Q: The target is methylated-DNA--[protein]-cysteine S-methyltransferase from Staphylococcus edaphicus.

Target sequence: MKKVYYDHFIYQGKAIYVYVSDNGLVFVSSLDEPNEIHMYIHNIDIVQNNAKTSYFINSIKAYLNHGQVCQNIELDLGDATDFQKRVWRTLLTVPYGNTATYTEIAQHINQPTAVRAVANAIGKNPFLIVVPCHKIIGKNGDLRGFRAGLTLKQHLLNLEHNSTTNSSAV

Starting minibinder: NFLDEFPDDDDKRQEYHRLALKALNKILEKVSGERAQEIFDKASEYLKENVGKITEEEFSKYVDSLLQ

The predicted pose of the binder on its target:
């Protein structure tokens, strides 16, 4: 069994659970969902540990509370396929305050006919907020989907937009 | 993998995820270990066959029946 460390923090009255291994970030939960990781990652031994998680939690809190870009966060990609890794790494290239379409992501990875497969990989993103799947929208501006719900997706988009328009580029 | 279900239907996949997570939370409130896994597997298979055809309340009652 893989050892996974977790802790949580409160954001606007809701808990966000953050999971790490010795190899990096493993999972970021939906709001108030302490069991959700078990639907995504199997054969893990989960132990609460503030010291192991505090760096990752503080990075996410700085993004949420102060509009700071998440730094280069080590990701434990686990059993992710090469396709999933390519998609998720491409999401990290979308600049803060920007969006991209599912089609644009497919084009960027040189698989322009794989839009559905790209959308599926985006939906399987275990690293909410840090790997910014919330930035990917439909061509008409439709939010489509988000593991933690469209209300949070819109909130994250608004957060980045407001930080960009209310201050000079940081 | 749980998320491999309904690869061509985003609405069904999201509903499957949402209801499966509600079931998991209910199950883990009552049981743990292998028993919880057995019940969750049954609930997930039932949900896979019935998503889009049953209400949340009907599924919740099915999960309750597994816990009794």
């Amino acid at each position: 069994m893989k050892k996974v460390y977790y802790d949580h923090f409160i954001y606007q009255g809701k808990a966000i659970y953050v999971y790490v291994s010795d190899n990096g970030l493993v999972f970021v939960s939906s709001l108030d969902e302490p069991n959700e990781i078990h639907m995504y990652i199997h054969n893990i031994d989960i132990v609460q540990n503030n010291a192991k998680t505090s760096y990752f939690i503080n990075s996410i809190k700085a993004y949420l509370n102060h509009g700071q870009v998440c730094q280069n966060i080590e990701l434990d990609l686990g059993d992710a396929t090469d396709f999933q890794k390519r998609v998720w790494r491409t999401l990290l290239t979308v600049p803060y305050g920007n969006t991209a379409t599912y089609t644009e992501i497919a084009q960027h990875i040189n698989q322009p006919t794989a839009v559905r497969a790209v959308a599926n990989a985006i939906g399987k993103n275990p690293f909410l907020i840090v790997v910014p799947c919330h930035k990917i929208i439909g061509k008409n501006g439709d939010l489509r989907g988000f593991r933690a719900g469209l209300t949070l997706k819109q909130h994250l988009l608004n957060l980045e937009h407001n930080s960009t328009t209310n201050s000079s580029a940081v | 993998n749980f998320l491999d279900e309904f690869p061509d239907d985003d609405d069904k996949r999201q509903e499957y995820h949402r209801l499966a997570l509600k079931a998991l939370n209910k199950i883990l409130e009552k049981v743990s270990g292998e028993r919880a896994q057995e019940i969750f597997d049954k609930a997930s298979e039932y949900l896979k066959e019935n998503v889009g055809k049953i209400t949340e309340e009907e599924f919740s009652k099915y999960v309750d029946s597994l816990l009794q």

A: Structures and outcomes here are computed rather than measured, with each effect read from how a structure prediction model rates one interface against another.

Q: The first variant changes the binder's aspartate 8 to glutamate and leucine 21 to lysine. Asp8, in a loop, forms a salt bridge with target Arg116, while Leu21, in the first helix, rests against target Glu33, Glu36 and Met39. What happens?

A: It is far less likely to bind, by the model, which finds no reliable placement for it. Lysine might seem to suit the nearby glutamates, but leucine's compact, nonpolar shape may matter more. The change at position 8 could also contribute.

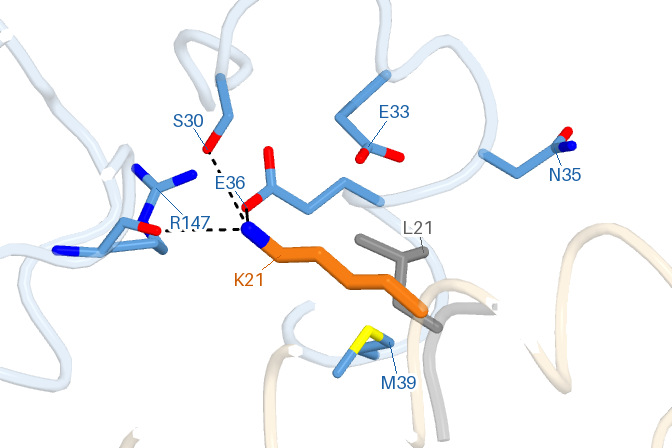
Leucine 21 to lysine near target Glu33, Glu36 and Met39, with the old side chain gray, the new one orange and target residues blue. Each close-up shows one of several predicted models, with close polar atoms joined by dashes; the discussion ignores those that don't recur across predictions.

Q: What about aspartate 10 to glutamate with histidine 17 to arginine? Both are in the first helix, where Asp10 has no stable contact and His17 lies against target Met39 and Tyr40.

A: This variant is predicted to bind more tightly and becomes the incumbent. Arg17 hydrogen-bonds to target Asn120, and Glu10 grazes target Arg144 and Gly145. Longer side chains plausibly reach new polar partners, though neither change can be credited alone.

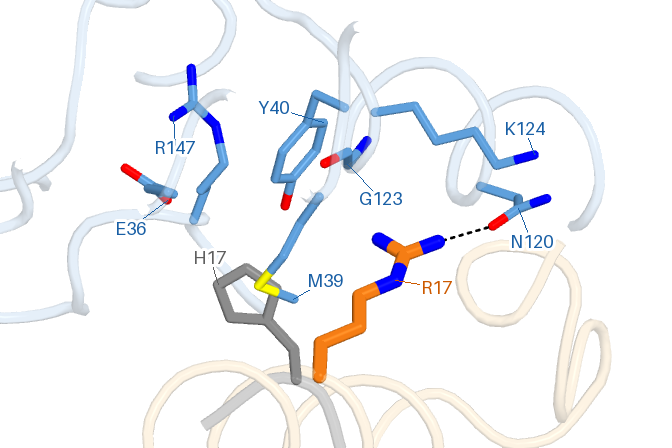
Histidine 17 to arginine, with target Met39, Tyr40 and Asn120.

Q: At the binder's N-terminus, asparagine 1 brushes target His42 and phenylalanine 2 packs against target Met39. Suppose they change to glutamine and methionine, respectively.

A: The result is inferior by the score. The binder shifts, Gln1 meets target Tyr40, and Met2 holds no lasting contact. Binder Arg17 trades target Asn120 for Ser30, Glu36 and the Arg147 backbone. The aromatic ring may have helped anchor the loop.

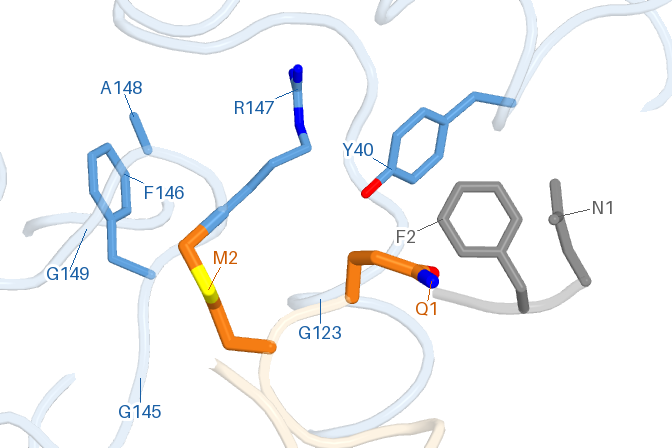
Asparagine 1 to glutamine and phenylalanine 2 to methionine near target Tyr40 and Phe146, with the old binder laid onto the new pose.

Q: How does glutamate 15 to leucine fare? This first-helix residue makes no consistent contact with the target.

A: The score is essentially unchanged, and the incumbent stays. Leucine makes no consistent contact either, so its nonpolar surface presumably has nothing to offer here.

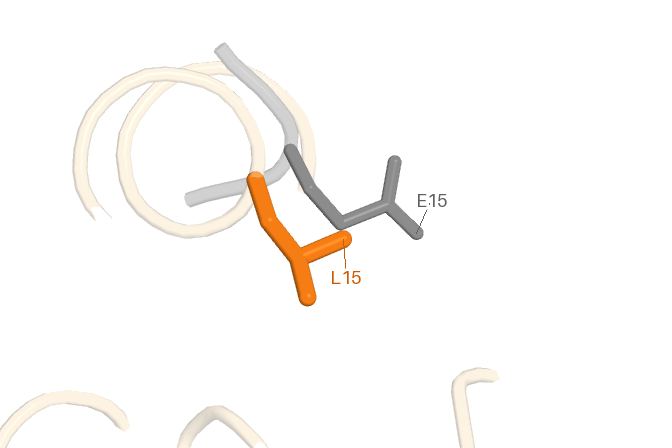
Glutamate 15 to leucine, with no target residue close enough to draw.

Q: Next are leucine 3 to glutamine and leucine 24 to phenylalanine. The loop's Leu3 sits against target Tyr40, and the helix's Leu24 against target Asn35 and Met39.

A: Binding is predicted to be much weaker, with no dependable arrangement of the complex. Glutamine gives up nonpolar surface and phenylalanine may crowd its neighbors, but their effects cannot be separated.

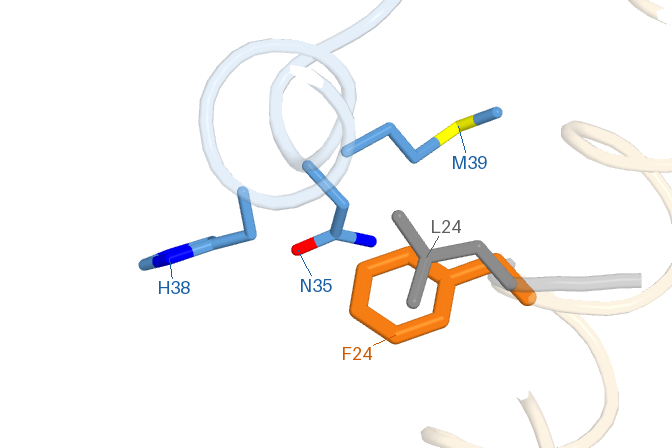
Leucine 24 to phenylalanine, with target Asn35, His38 and Met39.

Q: And proline 7 to serine, at a loop position without a steady target contact?

A: By the model, this variant is less likely to bind. Ser7 skims target Arg116 and the binder moves. Its Arg17 leaves target Asn120 for the Arg147 backbone, and its Phe40 meets target Met39. Proline restricts the backbone, so it may help by holding the loop in shape.

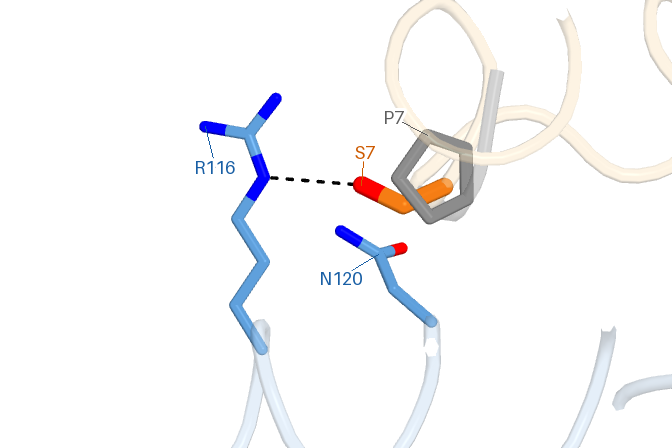
Proline 7 to serine near target Arg116 and Asn120, with the old binder laid onto the new pose.

Q: What if leucine 3, against target Tyr40, and leucine 24, against target Asn35 and Met39, both change to methionine?

A: That is inferior by the score. Met3 lies on target Gly123 and Lys124, and Met24 on target His38. Binder Asn1 and Phe2 gain contacts with target Lys124 and Tyr40, respectively, while Arg17 again swaps Asn120 for the Arg147 backbone. Flexible methionine may hold these sites less precisely than leucine.

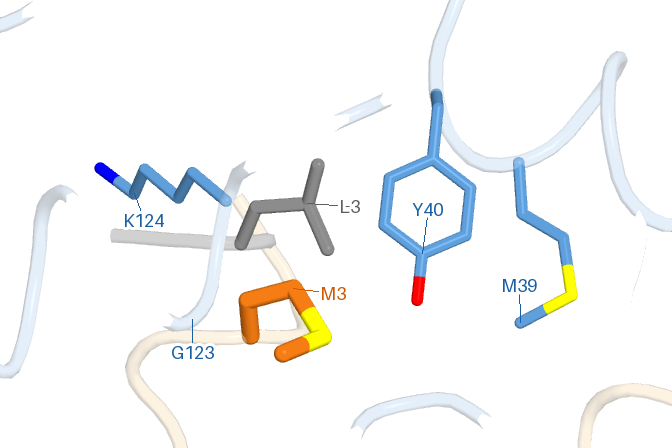
Leucine 3 to methionine, with target Tyr40, Gly123 and Lys124.

Q: Consider leucine 3 to tyrosine with aspartate 4 to asparagine. Leu3 touches target Tyr40, and Asp4 forms a salt bridge with target Lys124.

A: The prediction is weaker binding. Tyr3 contacts target Tyr40, Gly123 and Lys124 and hydrogen-bonds to the Gly123 backbone. Asn4 bonds to target Asn120, which binder Arg17 releases, and binder Phe40 meets target Met39. The new contacts may not repay the lost charge pair and the rearrangement.

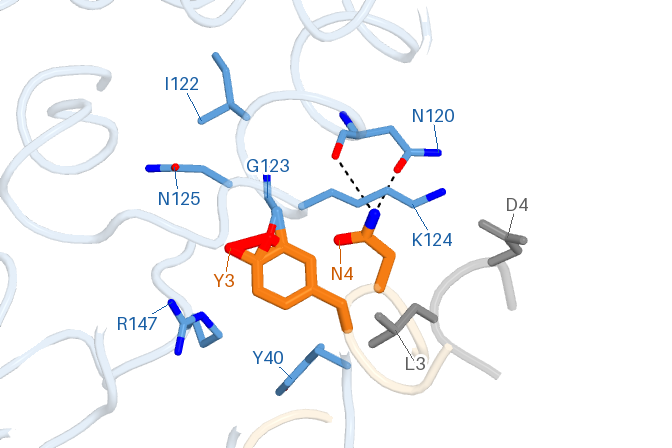
Leucine 3 to tyrosine and aspartate 4 to asparagine, with target Tyr40, Asn120, Gly123 and Lys124.

Q: How about phenylalanine 2 to methionine together with leucine 3 to glutamine? The old residues rest on target Met39 and Tyr40, respectively.

A: The model makes binding less likely. Met2 only grazes Met39, Gln3 lies against target Lys124, and binder Arg17 moves from target Asn120 to Tyr40. The Phe2 and Leu3 pair seems better suited to covering this nonpolar patch.

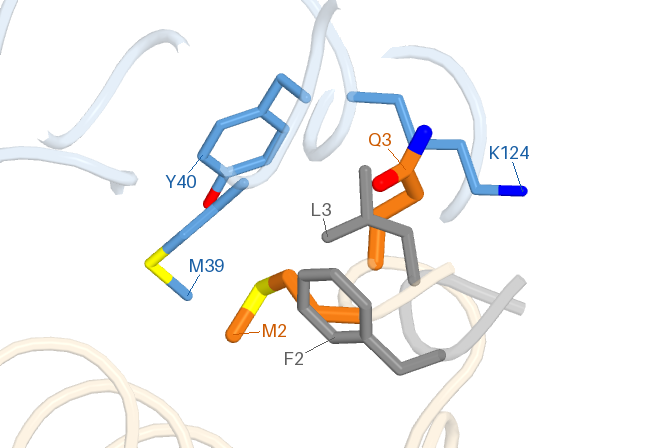
Phenylalanine 2 to methionine and leucine 3 to glutamine, with target Met39, Tyr40 and Lys124.

Q: Now take aspartate 8 to tyrosine and glutamine 14 to valine. Asp8 pairs with target Arg116, and Gln14, in the first helix, lightly touches target Arg144, Gly145 and Phe146.

A: This variant is inferior by the score. In a shifted pose, Tyr8 packs against Arg144 and Val14 has no stable partner. Binder Phe2 loses target Met39, and Arg17 leaves target Asn120 to lie against Arg147. Removing a charge and a long polar side chain may loosen this end of the interface.

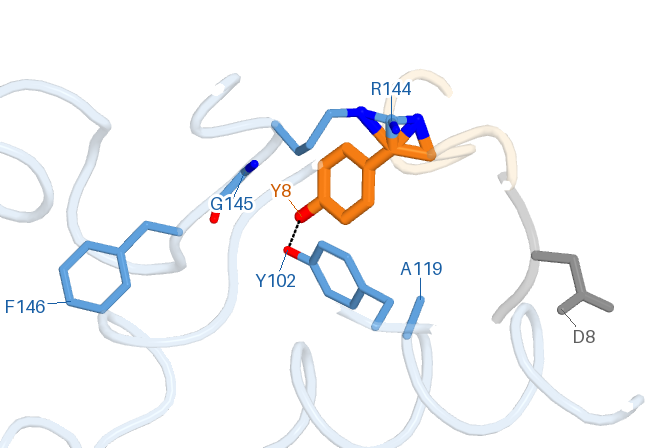
Aspartate 8 to tyrosine near target Arg144, Gly145 and Phe146, with the old binder laid onto the new pose.

Q: What comes of glutamate 10 to proline and leucine 21 to methionine? Glu10 brushes target Arg144 and Gly145, and Leu21 sits against target Glu33, Glu36 and Met39.

A: The variant is far inferior by the score, and no convincing complex emerges. Proline may disturb the start of the helix, or methionine may fail to reproduce leucine's fit.

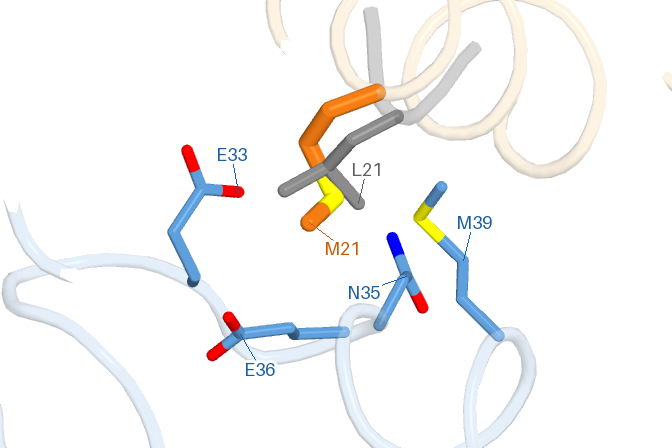
Leucine 21 to methionine, with target Glu33, Glu36 and Met39.

Q: Alanine 20, in the first helix, makes only slight contact with target Met39. What does alanine 20 to glycine do?

A: Tighter binding is predicted, so this becomes the incumbent. Gly20 has the same slight contact, which leaves the gain unexplained. Glycine usually destabilizes helices, but dropping the methyl group might let this one settle more comfortably beside Met39.

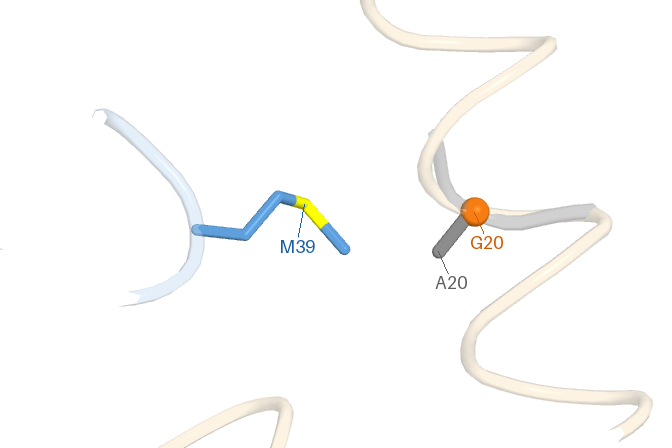
Alanine 20 to glycine, beside target Met39.

Q: What about aspartate 4 to glutamine with leucine 21 to isoleucine? Asp4 pairs with target Lys124, and Leu21 still contacts target Glu33, Glu36 and Met39.

A: By the model, binding is much less likely, and the binder has no trustworthy placement. Lysine, methionine and isoleucine at position 21 have each accompanied this outcome. That suggests leucine's particular shape matters, although each came with another change, here the loss of a charge.

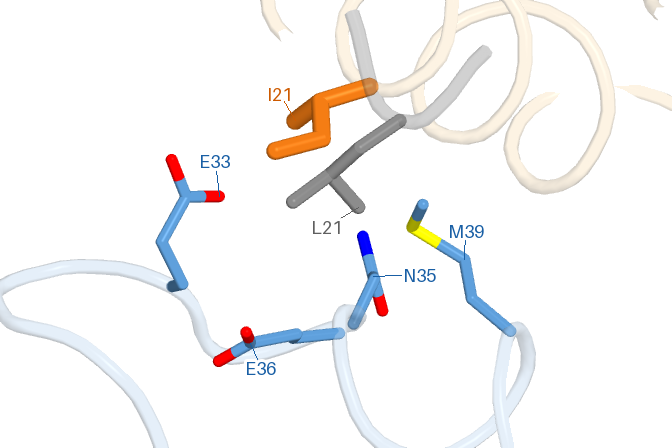
Leucine 21 to isoleucine, with target Glu33, Glu36 and Met39.

Q: And arginine 13 to methionine? This first-helix arginine just reaches target Asn120.

A: It is predicted to bind more weakly. Met13 makes no steady contact. A long polar side chain may help at this edge, though so faint a contact explains little.

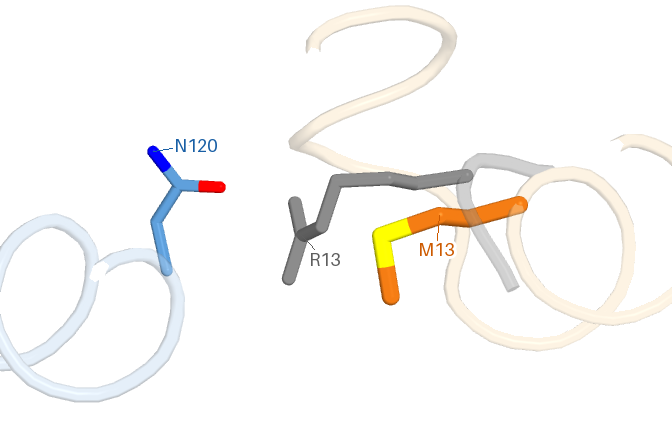
Arginine 13 to methionine, near target Asn120.

Q: Neither the loop's glutamate 5 nor the second helix's glutamine 37 has a stable target contact. What follows from glutamate 5 to asparagine and glutamine 37 to tyrosine?

A: The variant is superior by the score and takes over as incumbent. Tyr37 packs against target His38 and hydrogen-bonds to it, as an aromatic ring with a hydroxyl can, while Asn5 has no steady partner. Target Lys124 loses its salt bridge to binder Asp4 but gains a hydrogen bond to the Leu3 backbone and contact with Phe6. Leu3 leaves target Met39, and binder Glu10 goes from a salt bridge to packing with target Arg144. Tyr37 is the plausible source of the gain, but it is not isolated.

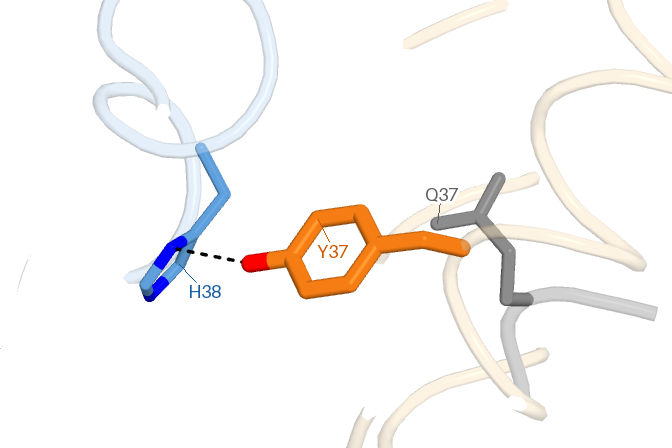
Glutamine 37 to tyrosine, with target His38.

Q: Suppose the changes are arginine 13 to lysine and arginine 17 to histidine. Arg13 skims target Arg116, Ala119 and Asn120. Arg17 now hydrogen-bonds to the target's Gly123 backbone and lies against Arg147.

A: Predicted binding is far weaker. His17 hydrogen-bonds to target Glu36 and Tyr40 and also packs against them, Met39 and Arg147. Lys13 has no lasting contact, and binder Asn25 loses its bond to target Glu33. Arginine's reach may matter more than histidine's busy surroundings, which would fit the earlier gain with Arg17, though both comparisons involve another change.

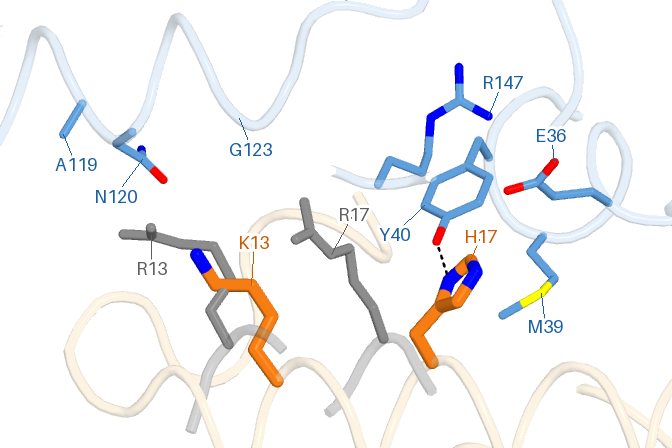
Arginine 17 to histidine and arginine 13 to lysine, with target Glu36, Tyr40, Asn120, Gly123 and Arg147.

Q: Further along that helix, asparagine 25 hydrogen-bonds to target Glu33 and Asn35, and leucine 28 rests on Asn35. How do asparagine 25 to lysine and leucine 28 to methionine fare?

A: Together they are greatly inferior by the score. Lys25 only grazes Glu33, and Met28 lies against target His38. Binder Arg17 loses target Gly123, and Leu21 loses target Glu36. Asparagine's short amide can both donate and accept hydrogen bonds, which lysine cannot, so it is the likelier loss.

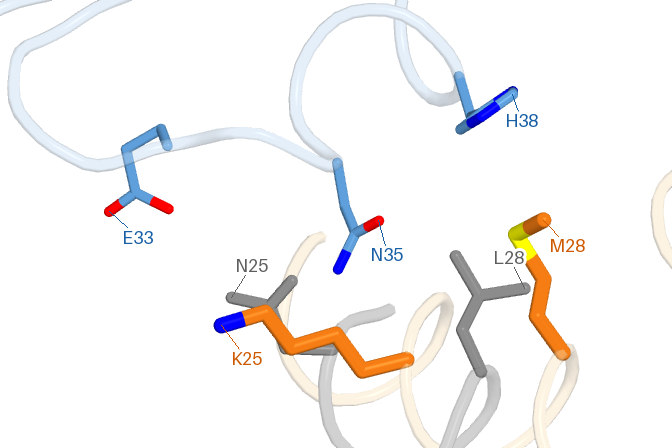
Asparagine 25 to lysine and leucine 28 to methionine, with target Glu33, Asn35 and His38.

Q: What about leucine 28 to phenylalanine with threonine 55 to serine? Leu28 touches target Asn35, while Thr55, in a loop, has no regular partner.

A: Binding is about as likely as before, by the model, and the incumbent stands. Phe28 packs against target His38, and Ser55 makes no steady contact. Position 28 seems to tolerate that switch, which points further toward Asn25 in the previous variant.

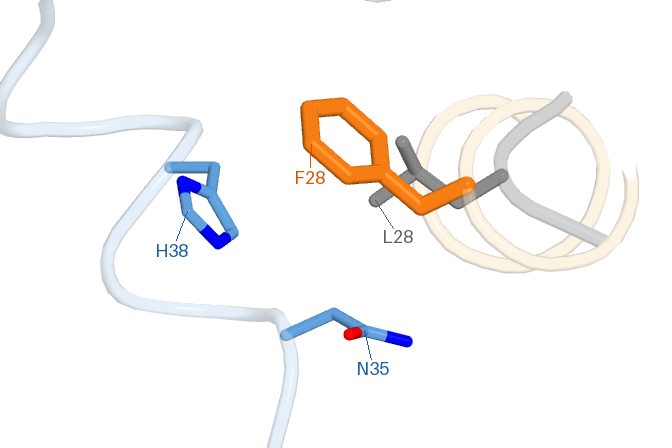
Leucine 28 to phenylalanine, with target Asn35 and His38.

Q: And arginine 13 to methionine with leucine 28 to phenylalanine? Arg13 lightly touches target Arg116, Ala119 and Asn120, and Leu28 sits on target Asn35.

A: The score hardly moves, so neither change is kept. Phe28 again meets target His38, Met13 has no stable contact, and binder Glu10 regains its salt bridge with target Arg144. That bridge might offset the cost seen earlier with Met13, or the cost may depend on the surrounding sequence.

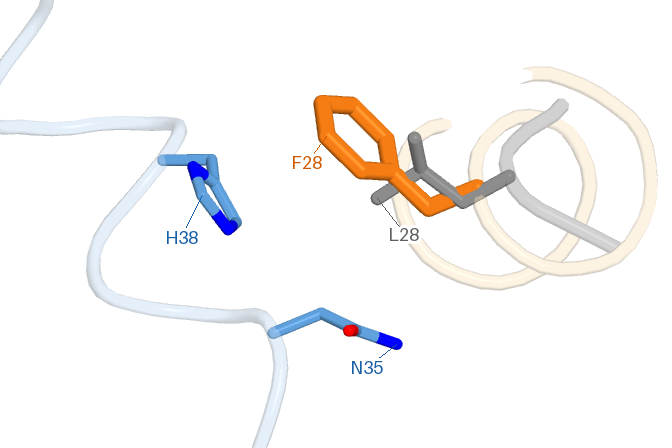
Leucine 28 to phenylalanine in this variant, beside target Asn35 and His38.

Q: Which design is best overall?

A: The incumbent carrying glutamate 5 to asparagine, aspartate 10 to glutamate, histidine 17 to arginine, alanine 20 to glycine and glutamine 37 to tyrosine. It is far superior to the start by the score, and its interface is predicted with confidence.

Final sequence: NFLDNFPDDEDKRQEYRRLGLKALNKILEKVSGERAYEIFDKASEYLKENVGKITEEEFSKYVDSLLQ

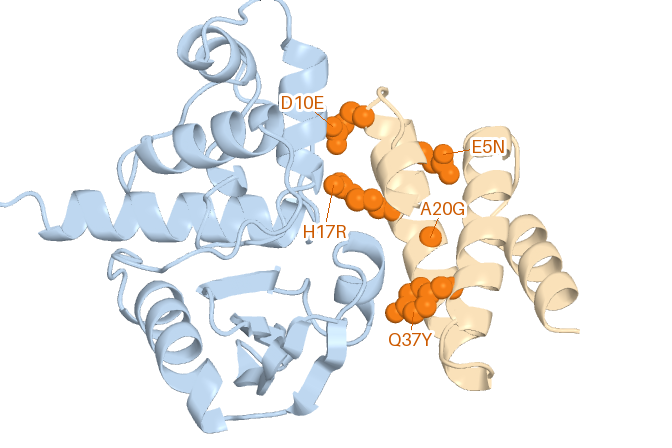
The whole final complex, with the target pale blue, the binder pale orange and side chains that differ from the start as orange spheres.

Q: What does this target want from a binder?

A: The predictions favor nonpolar cover for the target's helical patch around Met39 and Tyr40, supplied by binder Phe2, Leu3, Leu21, Leu24 and Phe40, with tiny Gly20 beside Met39. Binder Leu3 and Phe6 also lie against target Lys124, and Pro7 probably steadies their loop.

Around that patch they favor well-placed polar groups: a short amide at binder position 25 for target Glu33 and Asn35, arginine at 17 for target Gly123 and Arg147, and tyrosine at 37 for target His38. Binder Glu10 and Gln14 meet target Arg144, and position 28 appears to accept leucine or phenylalanine.

They argue against replacing binder Leu21, Leu24, Asn25 or Arg17, even with similar residues, and against disturbing Phe2, Leu3 or Pro7. Most of that evidence comes from paired changes, so individual roles remain inferences. Extra contacts alone are a poor guide, since several variants gain them and are still predicted to bind more weakly.